Design review of a minibinder against a DUF3795 domain-containing protein

The target was a DUF3795 domain-containing protein from Methanomicrobia: MNEKKFTAWCGLCCIDCIPSNKDLFNLAHKLEEKLSYLQFDEYAKLKAEKNPAFEDYPVFIKVLKEIKSLKCSMPCREGGGKPVCEIRNCVQDKGYLGCWECGDRRSCTKLDYLRSVHPSLDYHLDLIGKYGPENWISKRGIHYRWQKESAEKTKS

The starting design was a 78-residue minibinder: GLTAAERVKRAIEKLSADDLKFFYMLVKAHPGGFDSDEAGEIKDKISEILSERLSPEEREAAAAAVWAEYARYVRRNQ

Modelled complex:
């Protein structure tokens, strides 16, 4: 039951999604809070006299705030994700549960952005179609390249 | 006194699920005067309220109608 919740319209898994990683945003918040408490902006000005990298401290803080803005507090299927998502809109307009139900998905250019980052996307969509979205998350383990590469690297 | 974000978090307790989901999308797209931490707190609170009130299936069903409404809102405002 909960597995469908995390199987996004496009075939990505919300559990593995960077914007859903609560620890990332908690760490970013705590770091910025500590730096603010220590008045690190003033300290960085002093350190910049010998180390030019600290001249970029204001840019670093800007980026840290942008990271925190990525935060997604609920799964895509439940209203999270991008406010406007062409893939989600297409899937909903066609009445599909996700792209794994679309007969044109292999030629679909809307997915090309995701393919560039997730090279196994089309294979995963095939498997989601076979297992169903409610059974996918528990079976995704050996299908993600980084999980397989990690297992090979550790040789446990 | 309460911060603006704290006042908003208390006020949204009374909103319907549809209004909460629409507001979530607005905060994510246009945080207004809220900084990134405040916007995150409001989004988290909305998720918490919806999880307390609705089943996973009910949350998904409610989202579909609101997405269509939000998409029309965005198109009107280009």
């Amino acid at each position: 039951m909960n597995e469908k919740k995390f199987t996004a319209w496009c075939g990505l898994c919300c559990i593995d999604c960077i914007p859903s990683n609560k620890d990332l945003f908690n760490l970013a918040h705590k770091l910025e809070e500590k730096l603010s408490y220590l008045q690190f902006d003033e300290y960085a000005k002093l350190k910049a006299e010998k180390n030019p990298a600290f001249e970029d401290y204001p840019v670093f803080i800007k980026v840290l705030k942008e990271i925190k803005s990525l935060k997604c507090s609920m799964p895509c299927r439940e209203g999270g994700g991008k406010p406007v998502c062409e893939i989600r809109n297409c899937v909903q307009d066609k009445g599909y549960l996700g792209c794994w139900e679309c007969g044109d998905r292999r030629s679909c250019t809307k997915l090309d952005y995701l393919r560039s980052v997730h090279p196994s996307l089309d294979y995963h969509l095939d498997l989601i179609g076979k297992y169903g979205p409610e059974n996918w998350i528990s079976k995704r383990g050996i299908h993600y390249r980084w999980q397989k590469e990690s297992a090979e690297k550790t040789k446990s | 006194g309460l911060t603006a974000a704290e006042r908003v978090k208390r006020a949204i307790e009374k909103l319907s699920a549809d209004d909460l989901k629409f507001f979530y999308m607005l905060v994510k797209a246009h945080p207004g005067g809220f900084d990134s931490d405040e916007a995150g707190e409001i989004k988290d609170k909305i998720s918490e309220i919806l999880s307390e009130r609705l089943s996973p299936e009910e949350r998904e069903a409610a989202a579909a109608a609101v997405w269509a409404e939000y998409a029309r809102y965005v198109r009107r405002n280009q």

All structures and binding effects here are model predictions, and experiments might show something different.

In trial 1, Y24M and D44G in the binder were expected to lower affinity sharply. Y24, on helix 2, had lain against target S73, M74 and G80 and hydrogen-bonded to the S73 backbone. D44, on helix 3, had formed a salt bridge with target K71 and hydrogen bonds with S73. The variant could not be placed reliably on the target, and neither edit could be singled out. The starting design remained the incumbent.

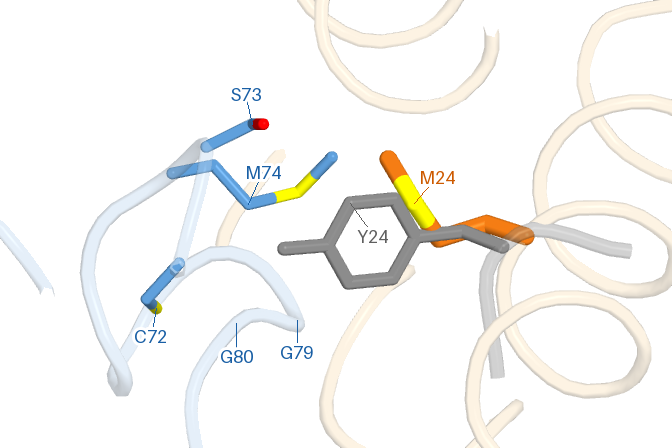
Y24M is overlaid on the earlier pose near target S73, M74 and G80, with the old side chain gray, the new one orange and target residues blue. In every panel, a dashed line is a polar contact in that particular model; the text counts only contacts that most of the models share.

When Y24T was introduced alone in trial 2, the modelled complex was far weaker, with no dependable binding geometry. Threonine kept a hydroxyl, but was probably too short to reach the target's S73 backbone or cover M74 and G80 as the aromatic ring had.

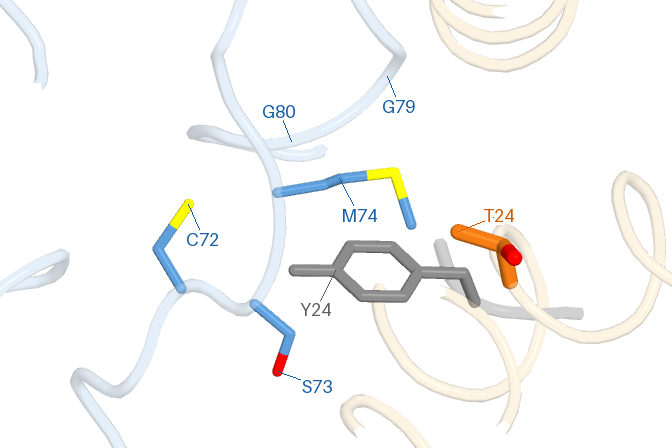
Y24T is overlaid on the earlier pose beside target S73, M74 and G80.

Trial 3's variant, Y24I with W67N, was predicted to bind much more weakly. Besides replacing the same tyrosine, it removed a helix 4 tryptophan that had rested against target W9, G79, R88 and Q92. Lost aromatic surface was a plausible cause, but the variant's placement was uncertain and the edits' effects could not be separated.

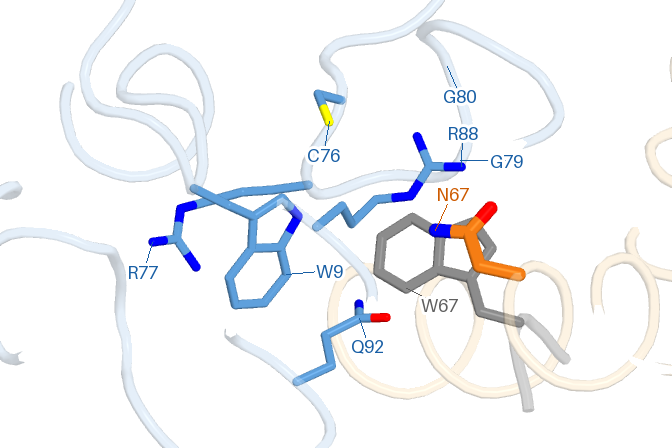
W67N is shown with target W9, G79, R88 and Q92.

In trial 4, D37S, R59V and E60Q together were predicted to weaken binding greatly. Binder D37, on helix 3, had paired with target K68 and hydrogen-bonded to H29. On helix 4, binder R59 and E60 had formed salt bridges with target E78 and R77, respectively. No reliable complex emerged. Neutralizing all these charges may have cost too much attraction, although valine's poor fit to helices could also have contributed.

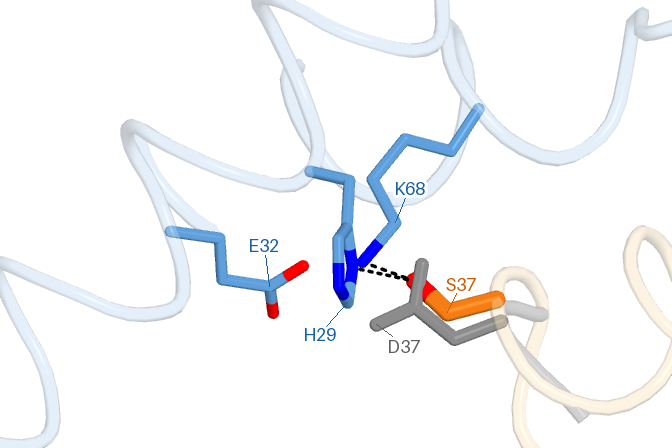
D37S is shown with target H29, E32 and K68.

For R59P alone, in trial 5, the computed verdict was severe impairment. The arginine had paired with target E78 while sitting near the like charge of target K5, and the proline variant found no convincing pose. Proline lacks the backbone amide hydrogen that a helix relies on, so distortion of helix 4 may have mattered more than the lost salt bridge.

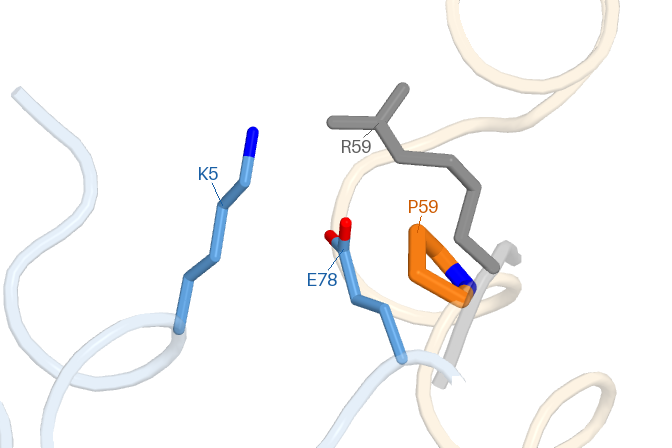
R59P is shown with target K5 and E78.

With S36W and S47I in trial 6, the binder was predicted to be a far looser partner. Both serines lay on helix 3, S36 against target K68, and S47 against target S73 and M74 with a hydrogen bond to the S73 backbone. Either larger side chain might have crowded the interface, but there was no trustworthy pose to confirm this.

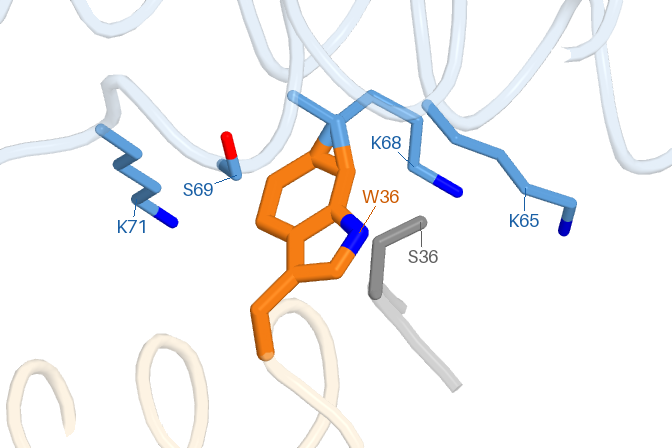
S36W is shown with target K65, K68, S69 and K71.

In trial 7, W67Y was expected to raise affinity, and the variant became the incumbent. Tyrosine kept the tryptophan's contacts with target G79 and R88, gave up W9 and Q92, and added hydrogen bonds to the backbone of target C76, G80 and G81. A ring tipped with a hydroxyl appeared to suit this glycine-rich loop, where few side chains shield the backbone. Elsewhere, binder L50 met target M74, while binder K28 lost its hydrogen bond to target K71 and binder E60 its packing against target R77.

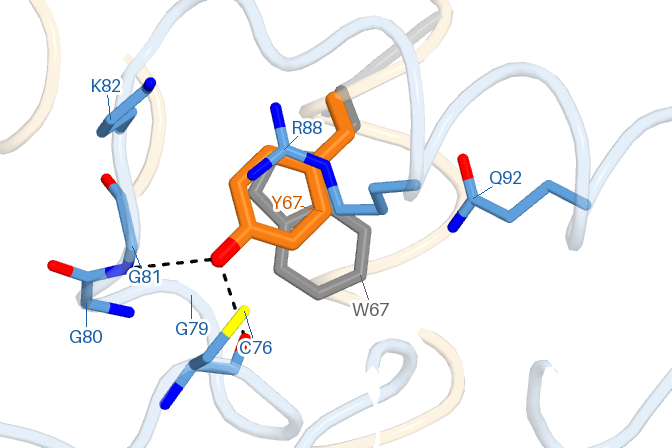
W67Y is shown with target C76, G79, G80, G81 and R88.

When K21L and A68R were added in trial 8, the modelled complex was tighter, and both were carried forward. On helix 2, leucine gave up the lysine's hydrogen bond to the target's E78 backbone and only grazed M74, E78 and G79. On helix 4, arginine hydrogen-bonded to the backbone of target Q92, where alanine had made no consistent contact. Binder Y67 also gained a hydrogen bond to target G79, and binder V74 met target V84. Arginine's longer reach may have helped, but neither edit was tested alone.

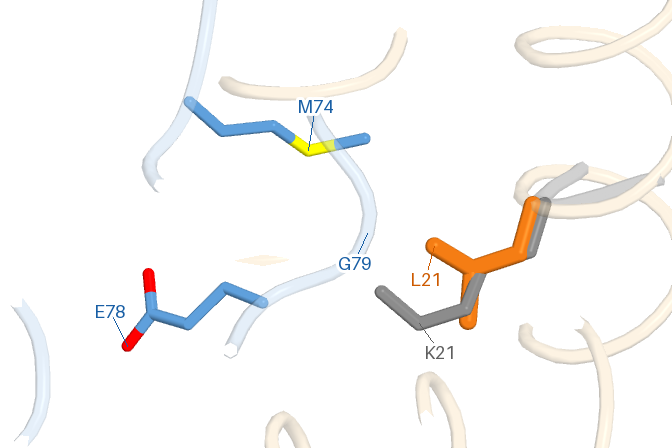
K21L is shown with target M74, E78 and G79.

All told, the M25N variant of trial 9 was predicted to bind about as well as the incumbent, which stayed. Asparagine on helix 2 leaned on target P83 as methionine had, suggesting that this contact did not require a long hydrophobic side chain.

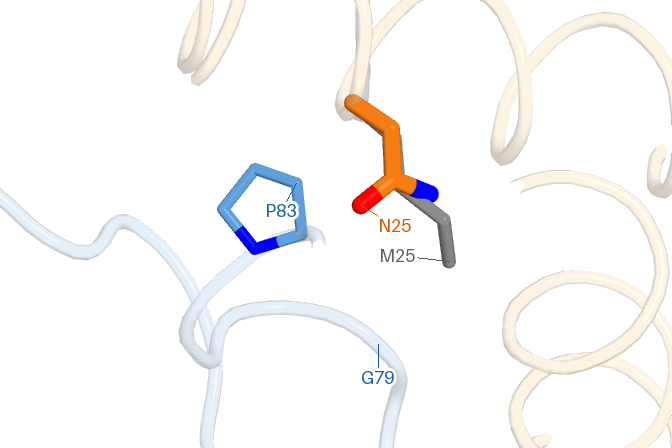
M25N is shown with target G79 and P83.

In trial 10, R59W was predicted to leave binding essentially unchanged, and it was not kept. Tryptophan lost the salt bridge to target E78, but lay against M74 and E78 and hydrogen-bonded to the E78 backbone. Binder S47 lost contact with target M74, and binder Y67 lost its bond to target G79. Gains and losses apparently cancelled, so a positive charge here seemed replaceable.

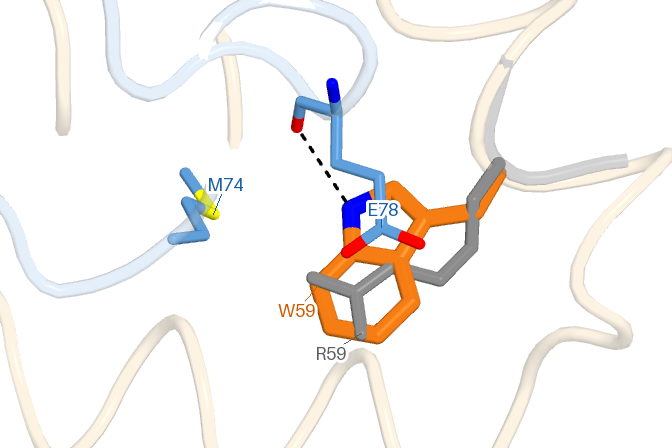
R59W is shown with target M74 and E78.

For S47A, P56V and R59K in trial 11, the computed verdict was improvement, and all three entered the incumbent. Alanine stayed against target S73 and M74 without the serine's hydrogen bond. Valine, early in helix 4, settled against target K5, whereas proline had only brushed target N2 and E78. Lysine preserved the packing and salt bridge with target E78. The valine contact was one possible source of the gain, but the credit belonged to the set.

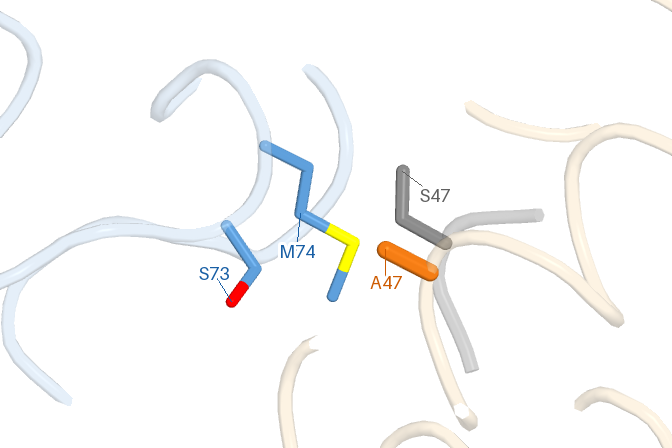
S47A is shown with target S73 and M74.

With D44W in trial 12, the binder was predicted to be a looser partner, and the edit was dropped. Tryptophan still contacted target K71 and S73, but without the aspartate's salt bridge and hydrogen bonds. Binder Y24 and K43 also lost their bonds to the backbone of target S73 and K71, respectively. Bulk seemed a poor substitute for this polar network, even with a new salt bridge from binder D37 to target K65.

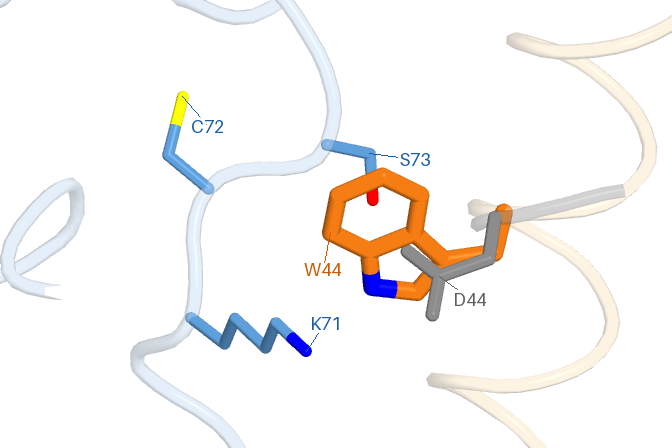
D44W is shown with target K71, C72 and S73.

In trial 13, L21M, A47G and E60Q were expected to lower affinity, so the incumbent stood. Methionine, like leucine, made only glancing contact. Glycine gave up the alanine's snug fit against target S73 and M74, merely skimming M74, and may have destabilized helix 3. Glutamine stayed beside target R77 but lost the glutamate's salt bridges to K4 and R77. Binder K28 and Y70 also lost contact with target G81 and V84, respectively. Each edit's share remained unresolved.

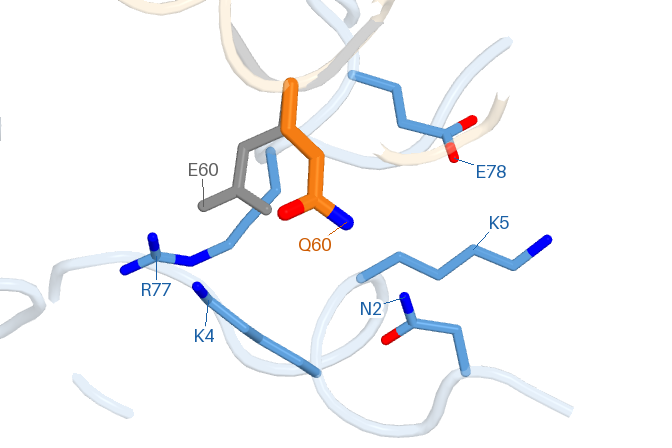
E60Q is shown with target K4, K5, R77 and E78.

When M25D was introduced in trial 14, the modelled complex was far weaker than the incumbent's. Aspartate still touched target P83, but binder K28 and A29 lost contact with target G81 and P83, and binder A64 lost a backbone hydrogen bond to target Q92. Binder D37 gained packing against target K68. Since the similarly sized asparagine had been tolerated, the likely problem was the cost of stripping water from a negative charge beside a nonpolar proline.

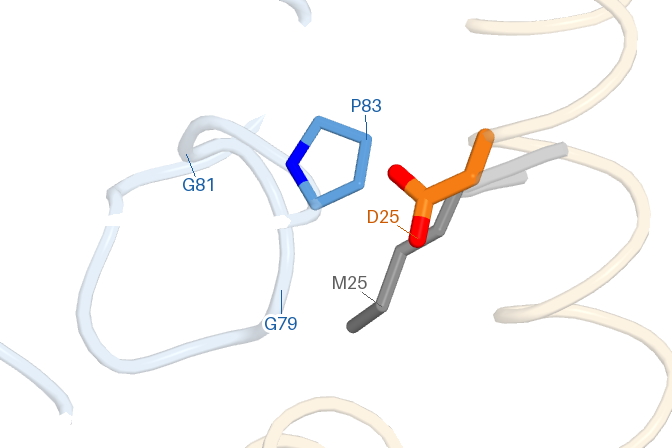
M25D is shown with target G79, G81 and P83.

The E60W variant of trial 15 was predicted to bind more weakly and was set aside. Tryptophan spread across target K4, K5 and R77, but could not reproduce the salt bridges with K4 and R77. This basic patch appeared to reward an opposite charge more than added surface.

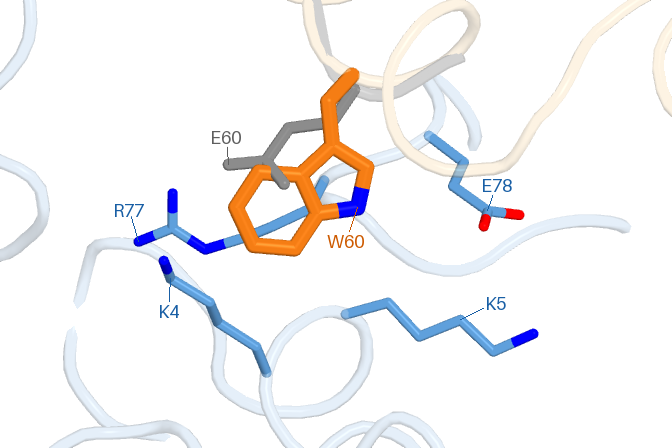
E60W is shown with target K4, K5 and R77.

In trial 16, E60R was predicted to weaken binding, leaving the incumbent in place. Arginine lay against target R77 with the salt bridges gone, and binder V56 lost contact with target K5. Charge repulsion may have contributed, but the loss of the acid was common to every replacement tried at binder position 60.

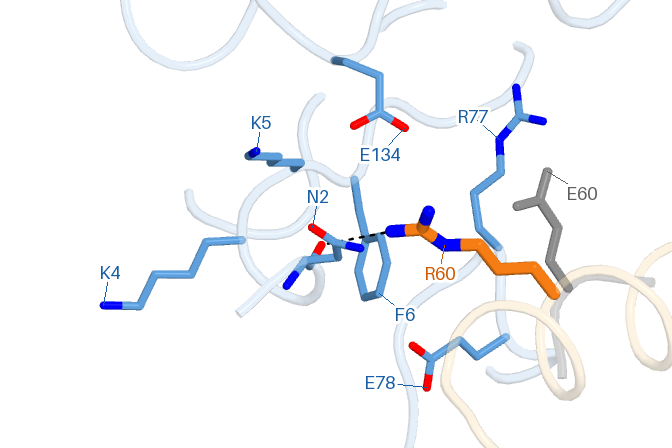
E60R is shown with target K4, K5, R77 and E78.

The best design overall came from trial 11 and carried K21L, S47A, P56V, R59K, W67Y and A68R. It was predicted to bind far better than the start, with a confidently modelled interface.

Its sequence was: GLTAAERVKRAIEKLSADDLLFFYMLVKAHPGGFDSDEAGEIKDKIAEILSERLSVEEKEAAAAAVYREYARYVRRNQ

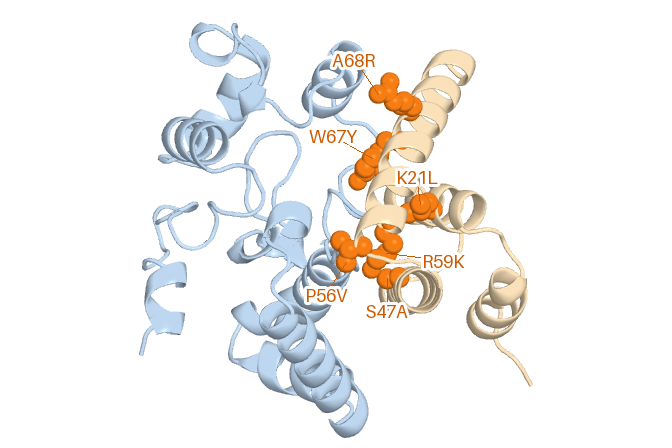
The final complex is shown with the target pale blue, the binder pale orange and side chains that differ from the start as orange spheres.

The predictions favored a binder that gripped the target loop from K71 to V84 with aromatic rings and hydrogen bonds to its backbone. Tyrosine was preferred at binder position 24, facing target S73 and M74, and at position 67, facing target C76, G80 and G81. They also favored acids at binder position 44, for target K71 and S73, and at position 60, for target K4 and R77. Binder D37 retained its salt bridge with target K68, though its value was never isolated.

Binder position 59 accepted either a basic residue or tryptophan against target E78, and position 25 accepted a neutral methionine or asparagine against target P83. Binder L21, A47, V56, K59 and R68 were supported only in combinations, and R68's hydrogen bond was not among the final design's steady contacts. The predictions argued against losing the ring at binder position 24, putting proline at 59, placing a negative charge at 25, or trading the acids at 44 and 60 for bulkier side chains. Enlarging positions 36 and 47 together was also strongly disfavored.